Q: The target is ribosomal RNA small subunit methyltransferase E from Chloroflexota, possibly just one domain of it: MMHRFFIDSNFDDRFQIEFSEEISNQITRVFRMREGDQVIGFNGKGKEAVIQLDQINKNFSNGSVINSYLIDNEPKVKIHLFQSLIKAERFEYALQKCVEVGVTTFTPIISERTEVQPPSTNRIIRWKKIIQESSEQNGRSYLPQLNETQNFRCSIQNILKGSILIPWEKEMKLNLKPLINNGLTSPINIFIGPVGGFSADEIDYAKLNGAISLSLGKRIFRSETAGSVISSILLYESGDFDV

The starting design is a 94-residue minibinder: SKLLDEFIERMEEATAAELFVLYREYIKQLAAEIQKPGSPEERKEKLKEYAKEFRKLIKELDESDGGNDPEIIEELKGLAEQVLEAIEKILKKQ

Where do the two meet?

A: Binder helices 2 and 4 lie against a target surface that includes the helix carrying D204, K207 and L208, a loop carrying E171, K173 and L174, and the nearby N182 and I212. Every residue here numbered above 94 is the target's. All structures and outcomes are computed predictions, with nothing measured in a lab.

Q: If the starting design acquires I72->L, which way does binding move?

A: Downward, by prediction. I72, on helix 4, only grazes N182, yet with leucine the binder has no reliable placement. So faint a contact does not explain the loss.

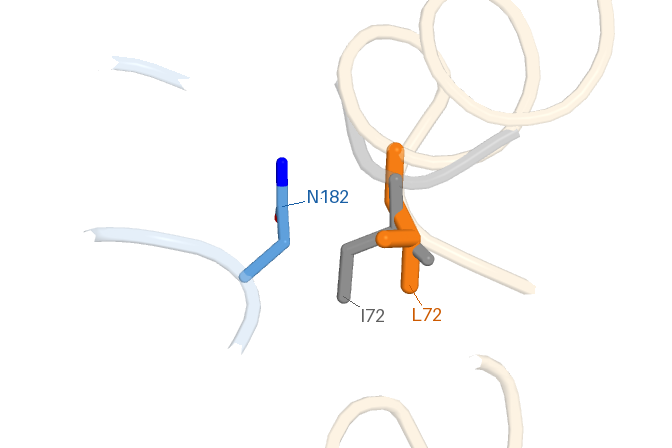
I72->L near N182, with the old side chain gray, the new one orange and target residues blue. The close-ups each come from a single predicted structure, whose polar contacts are dashed; the discussion ignores those that don't recur across predictions.

Q: Is V21->G/I72->V/E85->K/A86->L deleterious?

A: Yes, it is predicted to be, and the pose becomes uncertain. V21 and I72 had only marginal contacts, while A86 lay against D204 and K207. E85 formed a salt bridge with K173, which a lysine might repel, but no one replacement can be blamed.

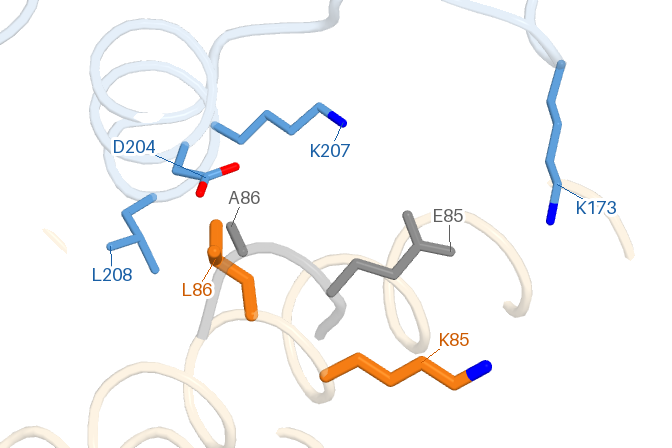
A86->L and E85->K beside K173, D204, K207 and L208.

Q: How would you characterise R24->K/I27->T/I72->V/E85->L?

A: Unfavourable: modelled binding suffers, with no trustworthy pose. R24, on helix 2, hydrogen-bonded to T185, and leucine cannot keep E85's salt bridge. Either change could matter, as could shrinking the two isoleucines.

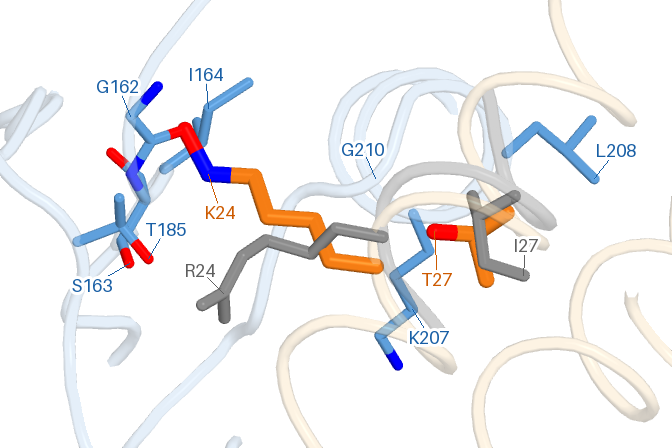
R24->K and I27->T with G162, T185, L208 and neighbouring target residues.

Q: With R24->E/I27->K/E71->K/I90->L, where does binding go?

A: Most likely down, and again the placement is unclear. The round reverses the charge of T185's partner and of E71, which had no stable contact. It also puts a charge near L208 and reshapes I90, which rested on that leucine. These effects cannot be separated.

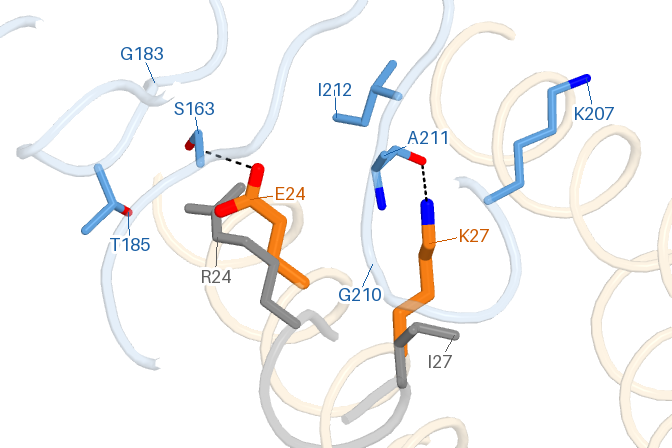
R24->E and I27->K with the target surface around T185, K207 and I212.

Q: Does I27->L harm binding?

A: The prediction says yes. I27, on helix 2, only brushes K207, L208 and G210, yet its isomer yields no dependable pose. Side-chain shape may matter here, though the contacts do not show how.

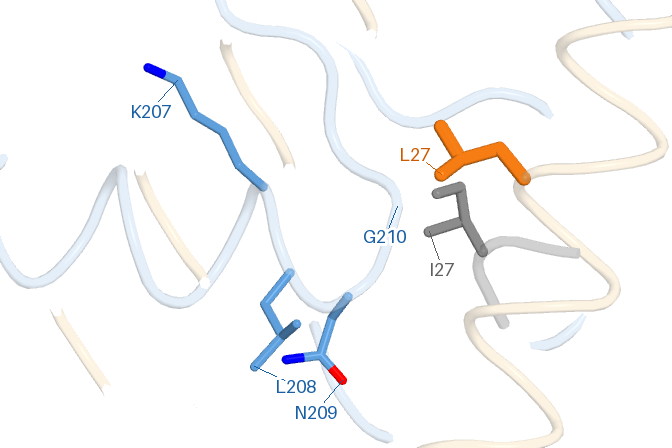
I27->L next to K207, L208, N209 and G210.

Q: What is the effect of I72->L/Q82->E/A86->S/K93->M?

A: Unfavourable in the model, which finds no settled arrangement. Q82 hydrogen-bonded to E171 and the S213 backbone, and glutamate would put acid beside acid. Methionine gives up K93's salt bridge to D201. However, I72->L was already harmful alone, so the others' share is unknown.

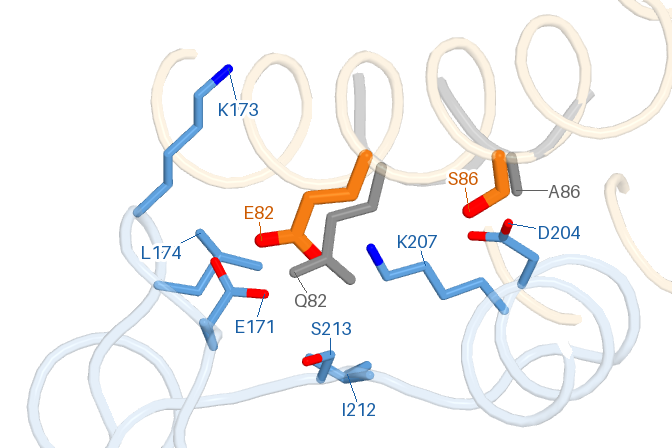
Q82->E and A86->S, laid onto the earlier design's pose, near E171, D204, K207 and S213.

Q: Suppose the starting design acquires A86->I. Which way does binding move?

A: Sharply upward, by prediction, making this the best design so far. Isoleucine keeps the helix 4 alanine's contacts with D204 and K207 and also reaches L208, probably burying more nonpolar surface. R24 and K28 gain hydrogen bonds to the backbone of G162 and I156. The improvement comes even though E75 loses touch with P178, and Q82 with E171 and L174.

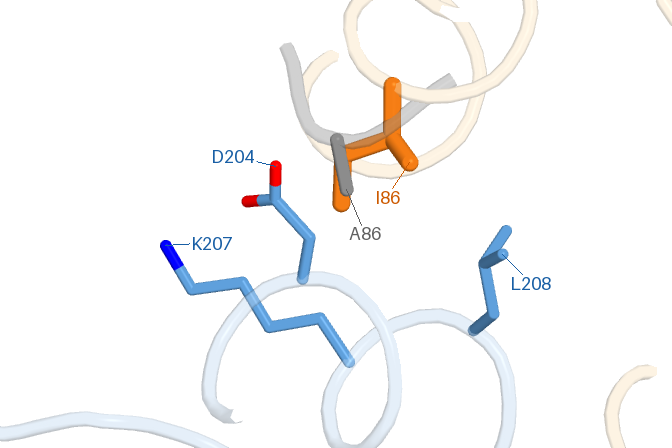
A86->I beside D204, K207 and L208.

Q: Is L79->R deleterious to that design?

A: Yes, the predicted loss is large. L79, on helix 4, sat against I212. Arginine only skims L179 and I212, and E75 loses a hydrogen bond to N182. In this setting the charged side chain seems to fit less snugly.

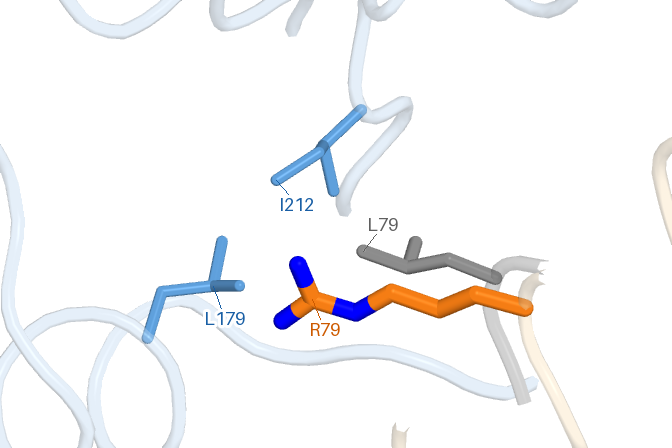
L79->R near L179 and I212.

Q: How about A16->D/G78->I/L79->R/K89->R?

A: Favourable: computed binding improves, and all four carry forward into the best design so far. G78 had no stable contact, whereas I78 lies against K173 and L174. R79 now rests on I212, R89 keeps the lysine's salt bridge to D204, and D16 makes no lasting contact. E75 gains contact with L179, and Q82 regains its bond to E171.

The added packing at 78 is a plausible cause, but it is not isolated. Arginine at 79 is costly alone and compatible with a gain here, so its neighbours appear to matter.

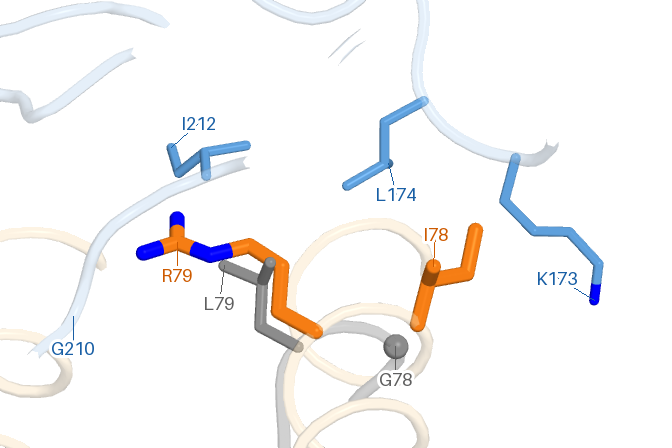
L79->R and G78->I with K173, L174, G210 and I212.

Q: If the best design so far acquires V83->M, where does binding go?

A: Downward, most likely. Methionine turns a glancing contact with K207 and L208 into a fuller one, and K93 gains a salt bridge to D201. But K28 loses its bond to the I156 backbone, and A31 comes away from N209. Extra bulk on helix 4 may be levering helix 2 out of place.

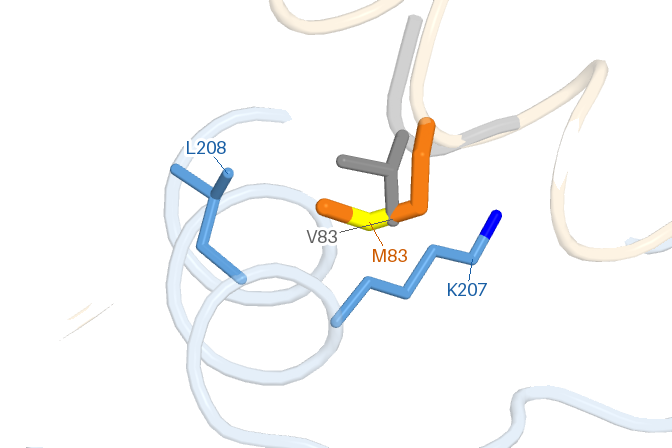
V83->M beside K207 and L208.

Q: Is Q82->Y damaging?

A: Yes, severely so in the prediction. Glutamine hydrogen-bonded to E171, and with tyrosine no convincing pose emerges. A rigid ring may be too bulky for this spot.

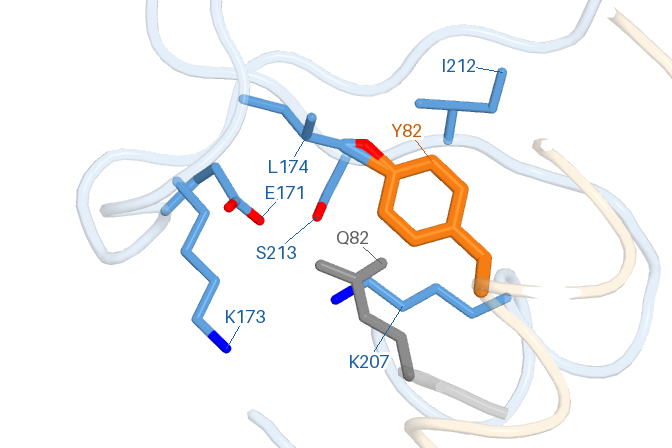
Q82->Y among E171, K173, L174, K207, I212 and S213.

Q: How would you characterise F20->S/R24->N/Q82->R/I86->Y?

A: Very unfavourable: modelled binding suffers greatly. On helix 2, the smaller side chains give up F20's contact with N182 and R24's hold on G162 and T185, leaving only faint touches. R82 forms a salt bridge with E171 and meets L174, but puts its positive charge near K207. Y86 keeps D204 and L208 while losing K207. New contacts from R79 to the G210 backbone and from V83 to L208 do not compensate.

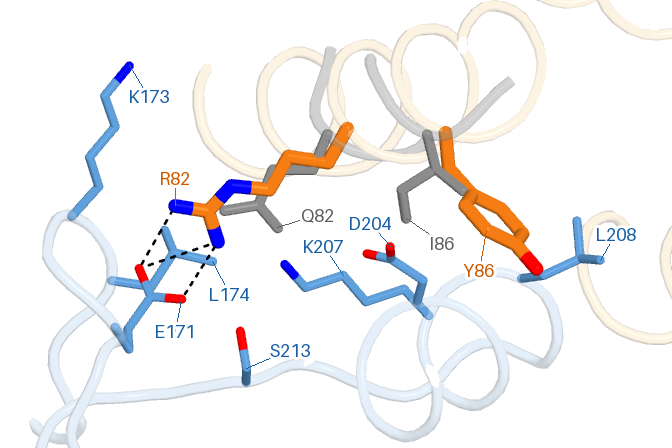
Q82->R and I86->Y near E171, L174, D204, K207 and L208.

Q: With Q82->K, which way does binding move?

A: Steeply down, by prediction, with no reliable placement. Lysine might pair with E171, but K173 and K207 are close by. Neutral glutamine probably suits this mix of charges because it can hydrogen-bond without repelling any of them.

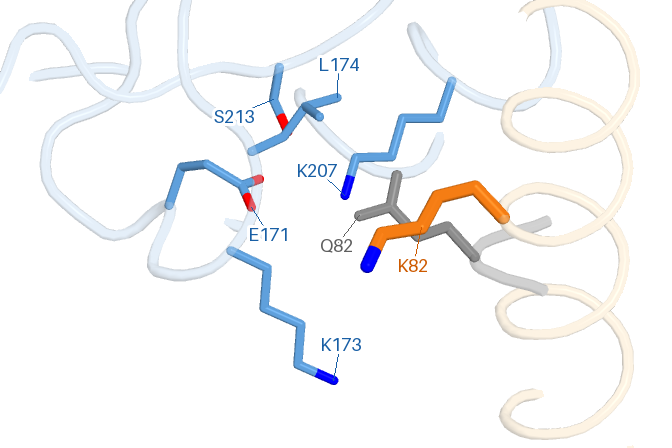
Q82->K with E171, K173, L174, K207 and S213.

Q: Is F20->L/K28->R/R79->M/I86->V deleterious?

A: Yes, it is expected to be. L20, M79 and V86 keep their predecessors' partners, and K93 gains a salt bridge to D201. The clearest change is at 28, where lysine hydrogen-bonded to the backbone of I156, I159 and N209, while arginine makes only fleeting contact. Its broad tip may fit poorly among those carbonyls, though this round cannot single it out.

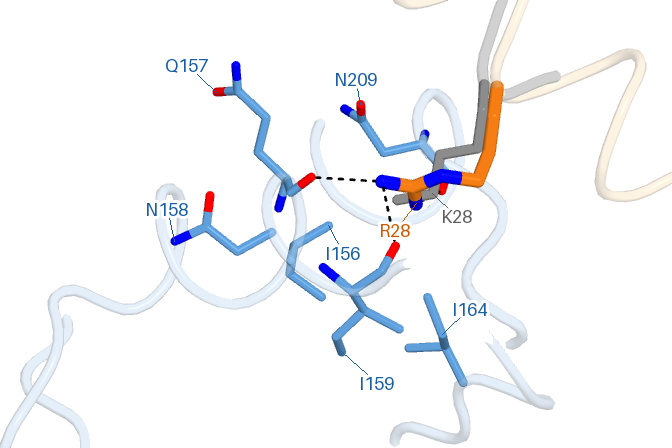
K28->R near I156, I159, I164 and N209.

Q: What is the effect of F20->L alone?

A: Favourable: predicted binding improves, and the replacement is kept. Leucine rests against N182 just as phenylalanine did, so the contacts leave the gain unexplained. It does suggest that the previous round's loss came from the accompanying replacements.

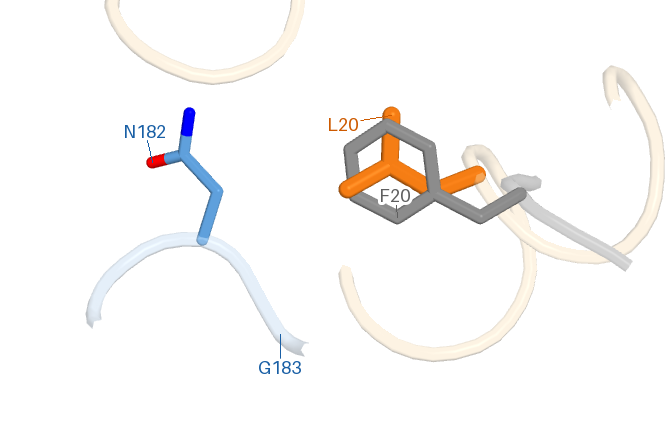
F20->L beside N182 and G183.

Q: Which design is best overall?

A: The one carrying A16->D/F20->L/G78->I/L79->R/A86->I/K89->R. It has a confidently modelled interface and is predicted to bind far better than the start.

Its sequence is: SKLLDEFIERMEEATDAELLVLYREYIKQLAAEIQKPGSPEERKEKLKEYAKEFRKLIKELDESDGGNDPEIIEELKIRAEQVLEIIERILKKQ

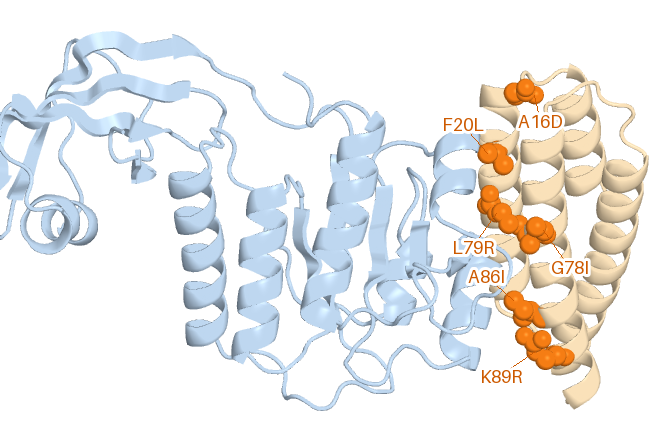
The final complex, with the target pale blue, the binder pale orange and side chains that differ from the start as orange spheres.

Q: What does this target want from a binder?

A: On helix 4, the predictions favour isoleucine at 86 against D204, K207 and L208, and neutral glutamine at 82 facing E171. Isoleucine at 78 over K173 and L174, and a positive side chain at 89 for D204, also feature, though neither is tested alone. Position 79 needs to lie against I212, which arginine manages only alongside other replacements.

On helix 2, they favour leucine at 20 beside N182, and keeping R24, K28 and Q35. The first two hydrogen-bond to the target backbone, and Q35 to Q157 and N209.

They argue against tyrosine or lysine at 82, methionine at 83, and leucine for isoleucine at 27 or 72, where even lightly engaged side chains appear sensitive to shape.